# Nanobody variants against ferrous iron transport protein A

The target is ferrous iron transport protein A from *Blattabacterium*.

Target sequence: MNLSNLKKGEKGIIKGYKNDNFPIKLLELGILPGVKFEILFVSIFYDPLCISYDQSCLALRKKEAENIIIEPI

Starting nanobody, numbered sequentially along the chain: QVQLQESGGGLVQAGGSLRLSCATSTHLSSINIMAWFRQAPGKEREFVAVLEIESGWTDYANSVKNRFTISRDNAKNTVYLQMNSLKPEDTAVYYCAALLEDTDSDVDVLLANWGQGTQVTVSS

Folding the sequences together gives this model.
Amino acid sequence: MNLSNLKKGEKGIIKGYKNDNFPIKLLELGILPGVKFEILFVSIFYDPLCISYDQSCLALRKKEAENIIIEPI
Amino acid sequence: QVQLQESGGGLVQAGGSLRLSCATSTHLSSINIMAWFRQAPGKEREFVAVLEIESGWTDYANSVKNRFTISRDNAKNTVYLQMNSLKPEDTAVYYCAALLEDTDSDVDVLLANWGQGTQVTVSS
């Protein structure tokens, strides 16, 4: 299951990235396995979506969110 | 790169209204998403309202829905938060955020640029 499957208000934990190939930029932004997050909003066209994690927020395009493997809480 | 300045905060009685402004250093059309967040003492920063610039789509946190309205004035490069029927629970520092595509990386993310915040205090 990937990040793009969740809706506003749903929570999850980062598990990994497609093909175990985490981009350095995401790691620098704090997107790591074990990090908990919440979906803050999803644009009307389901792209982009915005997450809150730790003390940060980040919006992702659907193509990027599809690469992020998660476990729902 | 984008600089944001909030204004319009202050002290108001419960039931009153305030309008916050967020002036941007760039044309709004160059920004993907404008949003408002707030942070009360001892609490985490929380989402309040969002405006997707190109589409005009808006959304709100449930706690402020039907009381707060996000809007914009393109000529002034400014986004607003109209806050009506204010409650003591709305007391917080309010931040605007501009989310823009990160064109300097190969990941499809939008990075937040934050203002410095404006204090809103609602007395009962």
């Amino acid at each position: 299951m990937n990040l793009s499957n969740l809706k506003k208000g749903e929570k999850g934990i980062i598990k990994g990235y497609k093909n175990d190939n985490f981009p350095i930029k995401l790691l620098e932004l704090g997107i790591l396995p074990g990090v908990k997050f919440e979906i803050l909003f999803v644009s009307i066209f389901y792209d982009p979506l915005c997450i809150s994690y730790d003390q940060s927020c980040l919006a992702l395009r659907k193509k990027e969110a599809e690469n992020i493997i998660i476990e729902p809480i | 790169q984008v600089q944001l300045q909030e204004s319009g905060g202050g002290l108001v009685q419960a039931g009153g209204s305030l309008r916050l402004s967020c002036a941007t250093s760039t044309h709004l059309s160059s920004i993907n998403i404008m949003a408002w967040f707030r942070q009360a003492p001892g609490k985490e920063r929380e989402f309040v309202a969002v405006l997707e610039i190109e589409s005009g789509w808006t959304d709100y946190a449930n706690s402020v829905k039907n009381r707060f309205t996000i809007s914009r004035d393109n000529a002034k490069n400014t986004v607003y938060l109209q806050m009506n029927s204010l409650k003591p629970e709305d007391t917080a520092v309010y931040y605007c955020a501009a989310l823009l595509e990160d064109t300097d990386s190969d990941v499809d993310v939008l990075l937040a640029n934050w203002g410095q915040g404006t204090q809103v205090t609602v007395s009962s």

All structures and outcomes here are computational predictions, and none comes from a binding experiment.

## Variant 1

Mutating leucine 110 to phenylalanine in the nanobody's CDR3 leaves predicted affinity about the same. Leu110 packs against the target's Pro48, Ala59 and Arg61, and its backbone hydrogen-bonds to that of Ala59. The ring preserves all this and reaches Leu60, but the binder's Asp108 now lies near the like-charged target Glu64, which may offset any gain. The starting design stays.

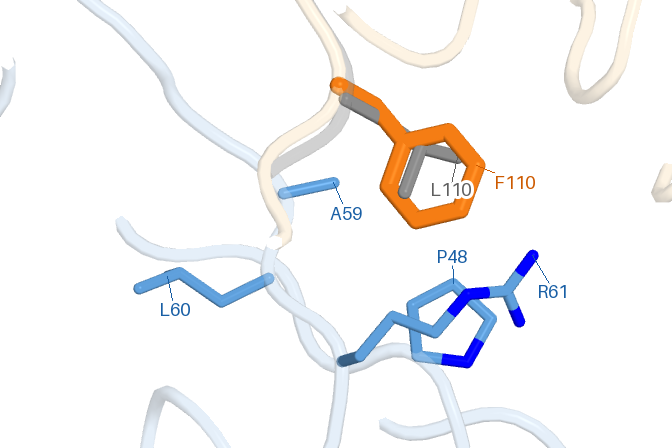
Leucine 110 to phenylalanine beside target Pro48, Ala59, Leu60 and Arg61, with the old side chain gray, the new one orange and target residues blue. In every panel, a dashed line is a polar contact in that particular model; the discussion ignores those that don't recur across predictions.

## Variant 2

Isoleucine 33 to phenylalanine in CDR1, with serine 105 to glutamine in CDR3, is expected to hurt binding. Phe33 keeps the target's Phe41 and Pro48 and adds Ser43. Gln105, however, gives up the serine's contact with target Lys25, and the binder's Asp108 loses its backbone hydrogen bond to Glu64. Either mutation could be responsible, and neither is kept.

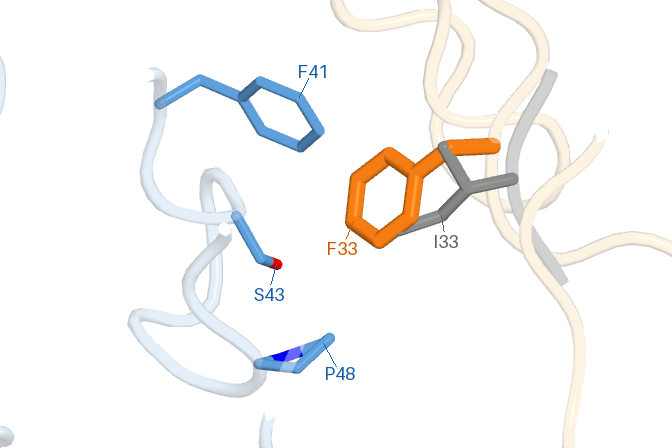
Isoleucine 33 to phenylalanine, with target Phe41, Ser43 and Pro48.

## Variant 3

With asparagine 32 to serine in CDR1, predicted affinity decreases. Both side chains only graze the target's Arg61, so local contacts explain little. The effect may be indirect, since in CDR3 Leu110 comes away from Arg61 and Asp108 loses its hydrogen bond to target Glu64. Asn32 stays.

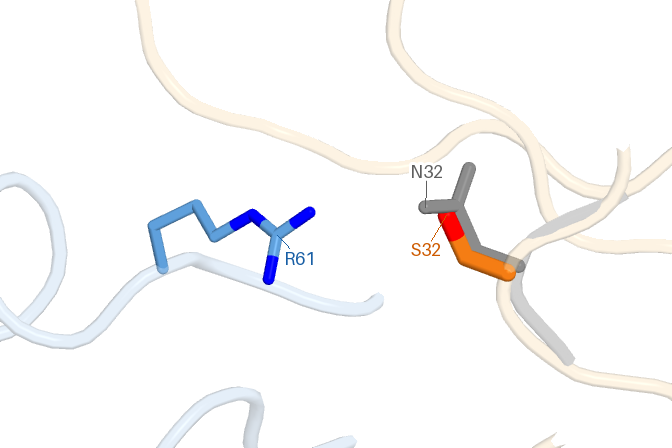
Asparagine 32 to serine near target Arg61.

## Variant 4

Glutamate 52 to leucine in CDR2 and valine 109 to isoleucine in CDR3 together make no real difference to predicted affinity. Leu52 cannot form the glutamate's hydrogen bond to target Ser43. Ile109 holds the valine's contacts with target Leu58 and Leu60 and extends to Lys25. A loss and a gain may be cancelling, and the starting design remains the best so far.

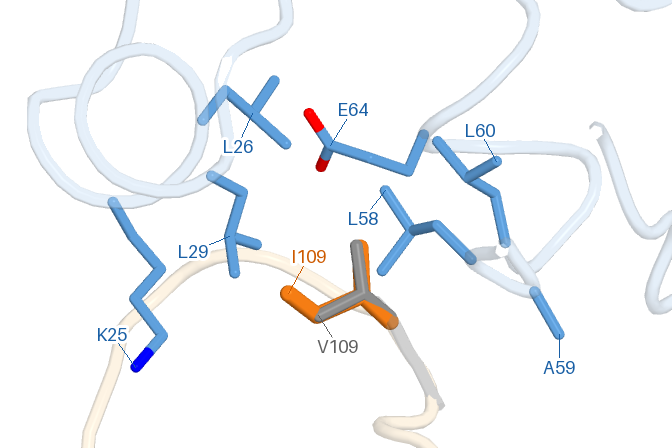
Valine 109 to isoleucine among target residues including Lys25, Leu58 and Leu60.

## Variant 5

Leucine 110 to methionine lowers predicted affinity. Methionine touches the same target residues and keeps the backbone bond to Ala59, but the binder's Val109 loses Leu58 and Asp108 loses its bond to Glu64. Perhaps this flexible side chain steadies the loop less well than leucine or phenylalanine. It is dropped.

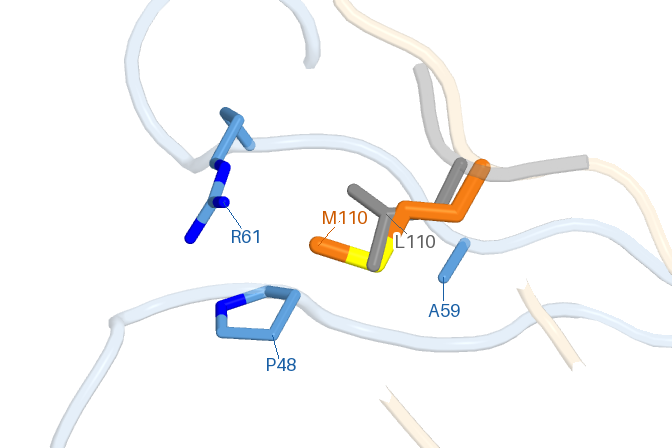
Leucine 110 to methionine against target Pro48, Ala59 and Arg61.

## Variant 6

Two CDR3 mutations, aspartate 102 to glutamate and valine 107 to arginine, bring a large decrease in predicted affinity. Glu102 retains the salt bridge to target Lys25, whereas Arg107 keeps Pro23 and Glu64 but loses the valine's packing on that lysine. The binder's Leu99 gains Ala59, but Ser105, Asp108 and Val109 all shed contacts. A long cation may sit poorly near Lys25, though the arginine is not tested alone. Both mutations are discarded.

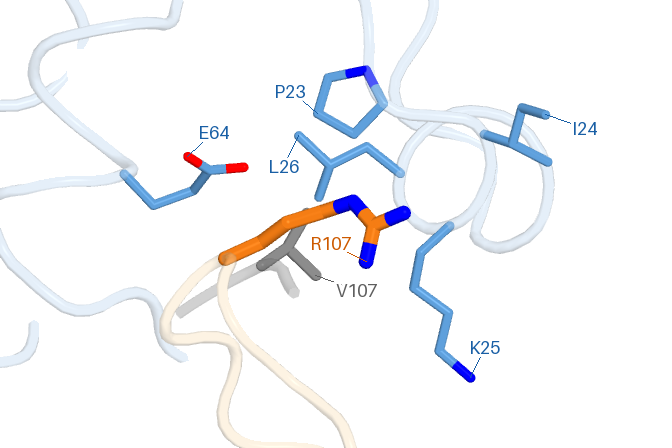
Valine 107 to arginine near target Pro23, Lys25 and Glu64.

## Variant 7

Combining asparagine 32 to histidine with tryptophan 57 to tyrosine in CDR2 is expected to hurt. His32 gains a hydrogen bond to target Arg61, although the binder's Leu110 loses that residue and Asp108 again loses its bond to Glu64. Trp57 lies across the target's Phe41, Val42, Ser43 and Ile44, while the smaller tyrosine covers only Ile44. That lost coverage is a plausible cause, and the pair is not kept.

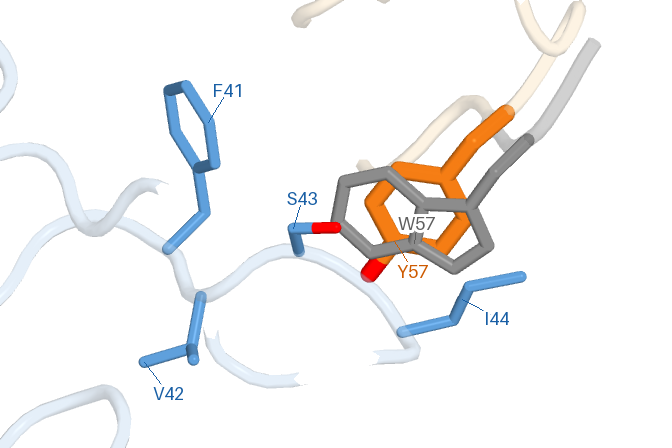
Tryptophan 57 to tyrosine over target Phe41, Val42, Ser43 and Ile44.

## Variant 8

Predicted affinity decreases when CDR3 takes leucine 99 to tryptophan, aspartate 102 to methionine and valine 107 to tyrosine. Leu99 hardly reaches the target, whereas Trp99 packs on its Phe41, Cys50, Cys57 and Ala59. Met102 abandons the Lys25 salt bridge for Pro48, Leu60 and Arg61, and Tyr107 also leaves Lys25. The binder's Glu101 loses its salt bridge to Arg61 as well. The new packing apparently cannot pay for the lost charge pairs, and the starting design stands.

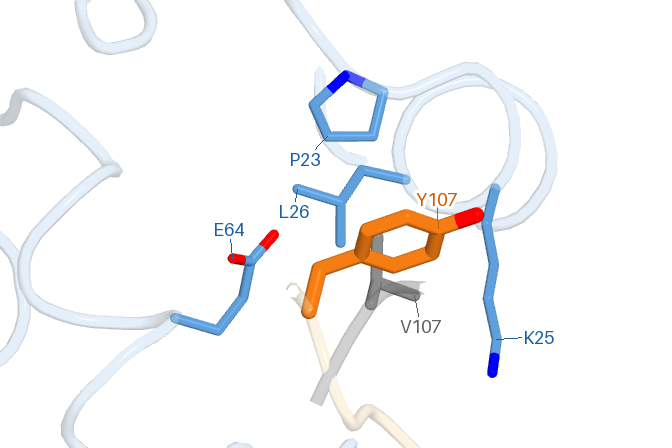
Valine 107 to tyrosine, with target Pro23, Lys25, Leu26 and Glu64.

## Variant 9

Leucine 99 to phenylalanine, together with leucine 110 to phenylalanine, increases predicted affinity. Phe99 settles on the target's strand residues Cys50, Cys57 and Ala59, a nonpolar patch the leucine left largely uncovered. Phe110 adds Leu60 as before. Since it was neutral alone in variant 1, the gain points to Phe99. Both mutations carry forward into the best design so far.

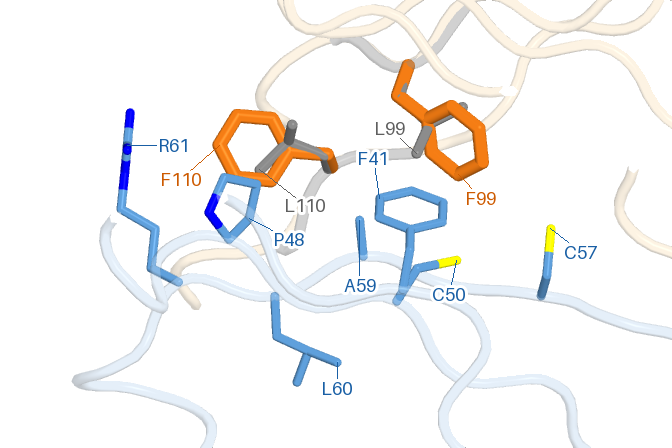
Leucine 99 and leucine 110 to phenylalanine, with target Pro48, Cys50, Cys57, Ala59 and Leu60.

## Variant 10

On this new background, valine 109 to isoleucine is expected to help. The side chain still rests on target Leu58 and Leu60, and now also meets Lys25 in the helix. Isoleucine keeps the valine's branching and adds a carbon, which probably fills the space between strand and helix better. It joins the best design so far.

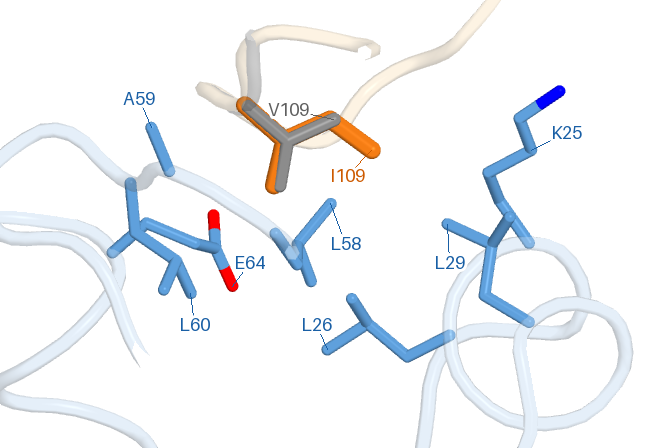
Valine 109 to isoleucine, with target Lys25, Leu26, Leu29, Leu58 and Leu60.

## Variant 11

Aspartate 59 to proline in CDR2, with isoleucine 109 to threonine and leucine 111 to phenylalanine in CDR3, sharply decreases predicted affinity. The variant cannot be placed reliably on the target, so its contacts are unknown. Proline removes the charge that paired with target Lys8, threonine puts a hydroxyl where isoleucine met Leu58 and Leu60, and phenylalanine adds bulk where leucine met Leu29. Any of these could contribute, and none is kept.

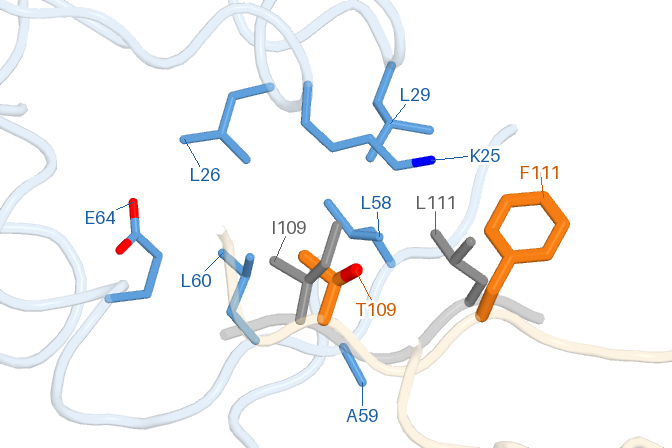
Isoleucine 109 to threonine and leucine 111 to phenylalanine, with target Lys25, Leu29, Leu58 and Leu60.

## Variant 12

Changing phenylalanine 99 to leucine, aspartate 106 to serine and leucine 111 to methionine is expected to hurt binding. Position 106 only brushes target Glu64 either way, and Met111 keeps Leu29. The visible loss is at 99, where leucine lets go of target Cys50 and Cys57 and scarcely reaches Ala59. This agrees with variant 9, and the best design so far is unchanged.

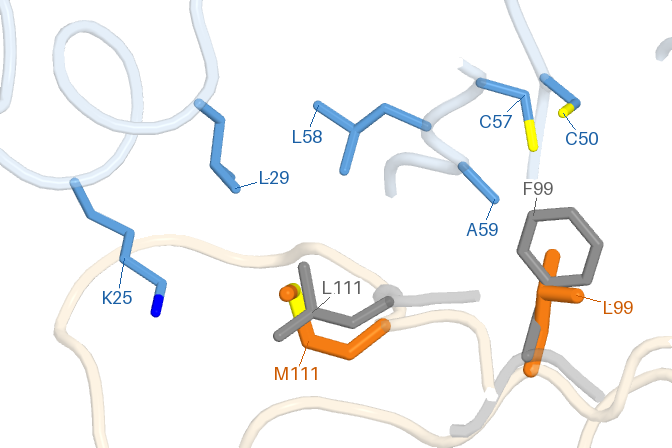
Leucine 111 to methionine and phenylalanine 99 to leucine, with target Leu29, Cys50, Cys57 and Ala59.

## Variant 13

Tryptophan 57 to asparagine, on its own, decreases predicted affinity. The broad contact with target Phe41 through Ile44 shrinks to a glancing one with Ile44 and Phe45, and the binder's Phe110 loses Leu60. This mostly nonpolar stretch seems to need the wide face of an indole, so Trp57 stays.

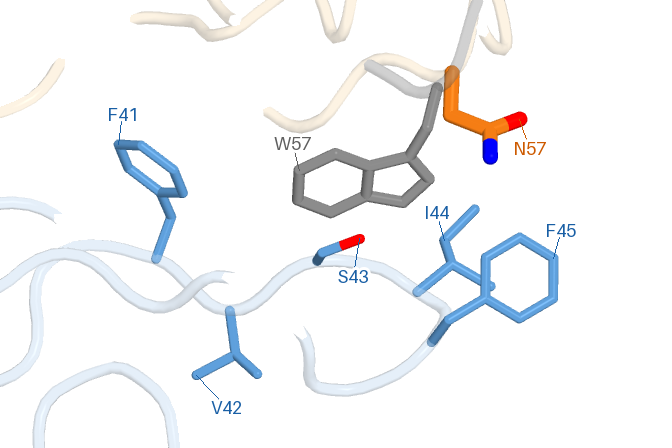
Tryptophan 57 to asparagine beside target Phe41 through Phe45.

## Variant 14

Predicted affinity holds about level with glutamate 54 to lysine in CDR2, isoleucine 109 to valine and phenylalanine 110 to leucine. Position 54 has no lasting target contact with either charge. Val109 loses target Lys25 and Leu110 loses Leu60, but the binder's Asp108 is no longer close to the negative Glu64. That relief may balance the lost packing. Variant 10 remains the best design so far.

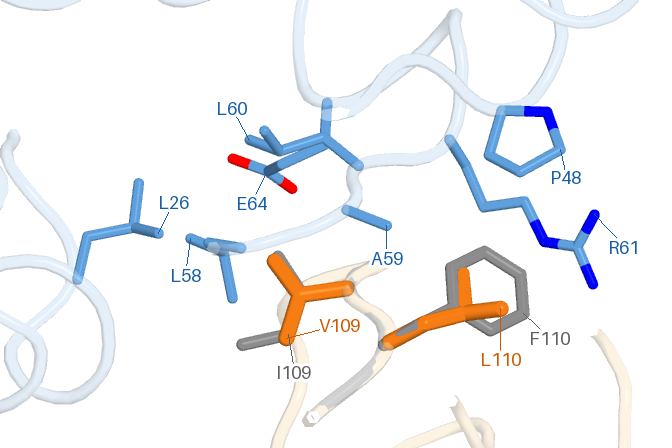
Isoleucine 109 to valine and phenylalanine 110 to leucine, with target Pro48, Leu58, Ala59, Leu60 and Arg61.

## Variant 15

Aspartate 108 to glycine, phenylalanine 110 to leucine and alanine 112 to valine, all in CDR3, raise predicted affinity. Gly108 keeps the backbone hydrogen bonds to target Arg61 and Glu64. It gives up the aspartate's packing and a salt bridge to Lys63, but also escapes the repulsion from Glu64. Val112 reaches target Cys57, which the alanine did not. Leu110 loses Leu60, and the binder's Ser105 and Val107 leave Lys25. Charge relief and new packing are both plausible sources of the gain, but they cannot be separated here. All three mutations carry forward.

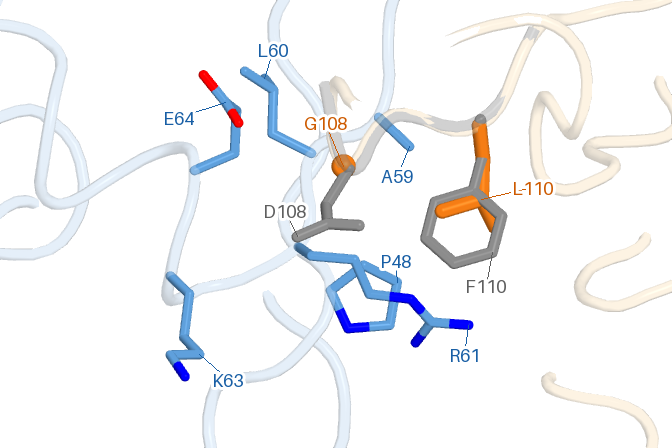
Phenylalanine 110 to leucine and aspartate 108 to glycine, with target Leu60, Arg61, Lys63 and Glu64.

## Variant 16

Valine 50 to leucine and serine 55 to methionine in CDR2, plus glycine 108 to histidine, are expected to hurt. Leu50 still packs on target Phe41, and position 55 stays clear of the target. His108 keeps the backbone bonds and adds packing on Arg61 and Lys63. Other contacts appear too, while the framework's Phe47 loses target Leu40. The contacts offer no clear explanation, and the mutations are dropped.

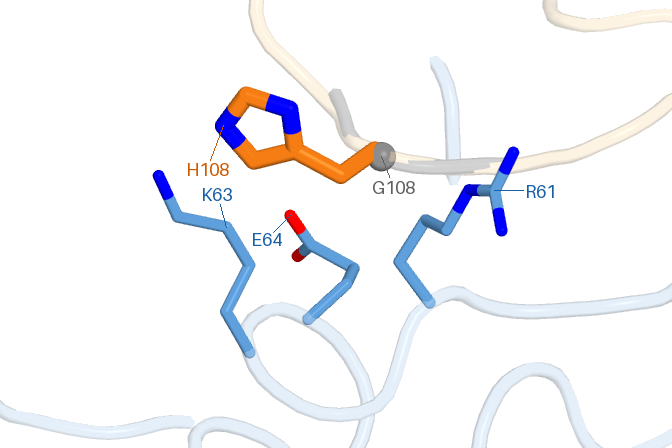
Glycine 108 to histidine beside target Arg61, Lys63 and Glu64.

## Variant 17

Phenylalanine 99 to alanine with leucine 111 to isoleucine causes a steep decrease in predicted affinity. Alanine is too short to reach target Cys50 and Ala59. Ile111 leaves Leu29 and merely skims Lys25, and the binder's Val112 loses Cys57. Nonpolar packing thus falls away on both strand and helix, which probably explains the size of the drop. Neither mutation is kept.

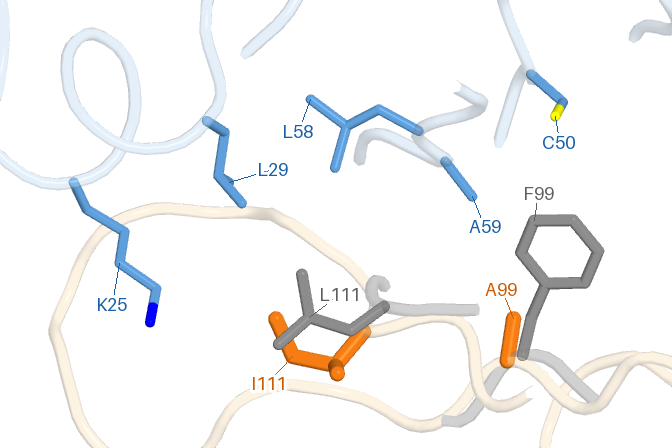
Phenylalanine 99 to alanine and leucine 111 to isoleucine, with target Lys25, Leu29, Cys50 and Ala59.

## Variant 18

With asparagine 32 to tyrosine and tryptophan 57 to glutamine, predicted affinity decreases greatly. Tyr32 gains packing on target Pro48 and Arg61. Gln57 keeps Ser43 and Ile44 and hydrogen-bonds to the Ile44 backbone, but uncovers Phe41 and Val42, while the binder's Ile109 loses Leu60. Losing the indole fits variants 7 and 13, though Tyr32 may share the blame. The pair is discarded.

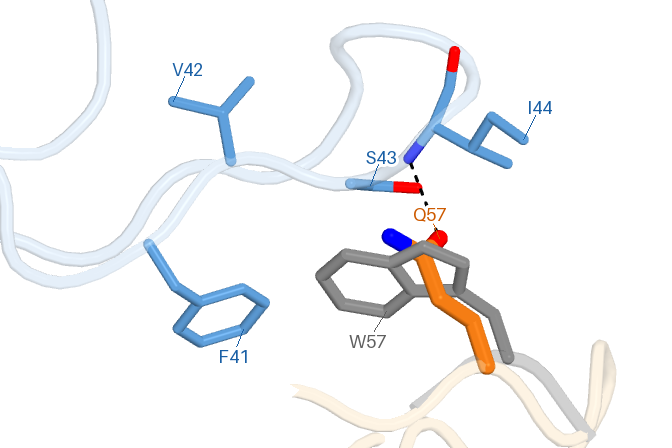
Tryptophan 57 to glutamine over target Phe41, Val42, Ser43 and Ile44.

## The best design and what the target favors

Variant 15 is the best overall, with much higher predicted affinity than the start and a confidently modelled interface. It carries leucine 99 to phenylalanine, aspartate 108 to glycine, valine 109 to isoleucine and alanine 112 to valine.

Final sequence: QVQLQESGGGLVQAGGSLRLSCATSTHLSSINIMAWFRQAPGKEREFVAVLEIESGWTDYANSVKNRFTISRDNAKNTVYLQMNSLKPEDTAVYYCAAFLEDTDSDVGILLVNWGQGTQVTVSS

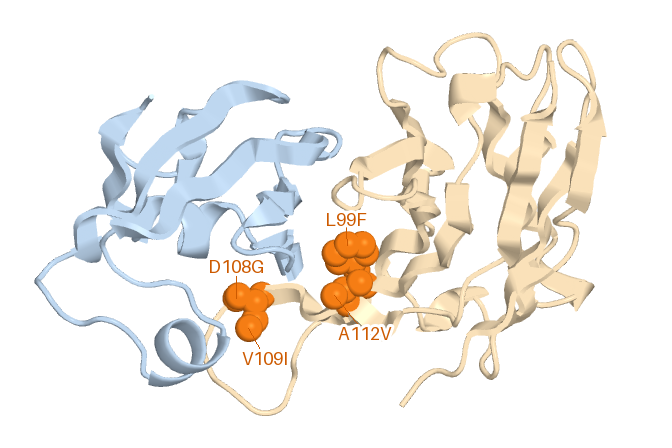
The final complex, with the target pale blue, the nanobody pale orange and side chains that differ from the start as orange spheres.

The predictions favor a binder that covers the target's nonpolar strands and nearby helix. The best-supported choices are phenylalanine at 99, over target Cys50 and Ala59, and tryptophan at 57, across Phe41 through Ile44. Isoleucine suits 109, between target Leu58, Leu60 and Lys25, though its advantage shows in only one background. Position 110 accepts leucine or phenylalanine. Leu111 on target Leu29, Val112 on Cys57 and the framework's Phe37, Phe47 and Trp114 extend the packing, but none is tested alone.

Around this core, the favored design keeps acidic residues at 59, 101 and 102, paired with target Lys8, Arg61 and Lys25 respectively. It also keeps the backbone hydrogen bonds from 108 and 110 to target Arg61, Glu64 and Ala59, with glycine sufficient at 108.

The predictions argue against smaller side chains at 57 and 99, methionine at 110 and serine at 32. Less firmly, they discourage bulky residues at 107 and trading salt bridges for extra packing.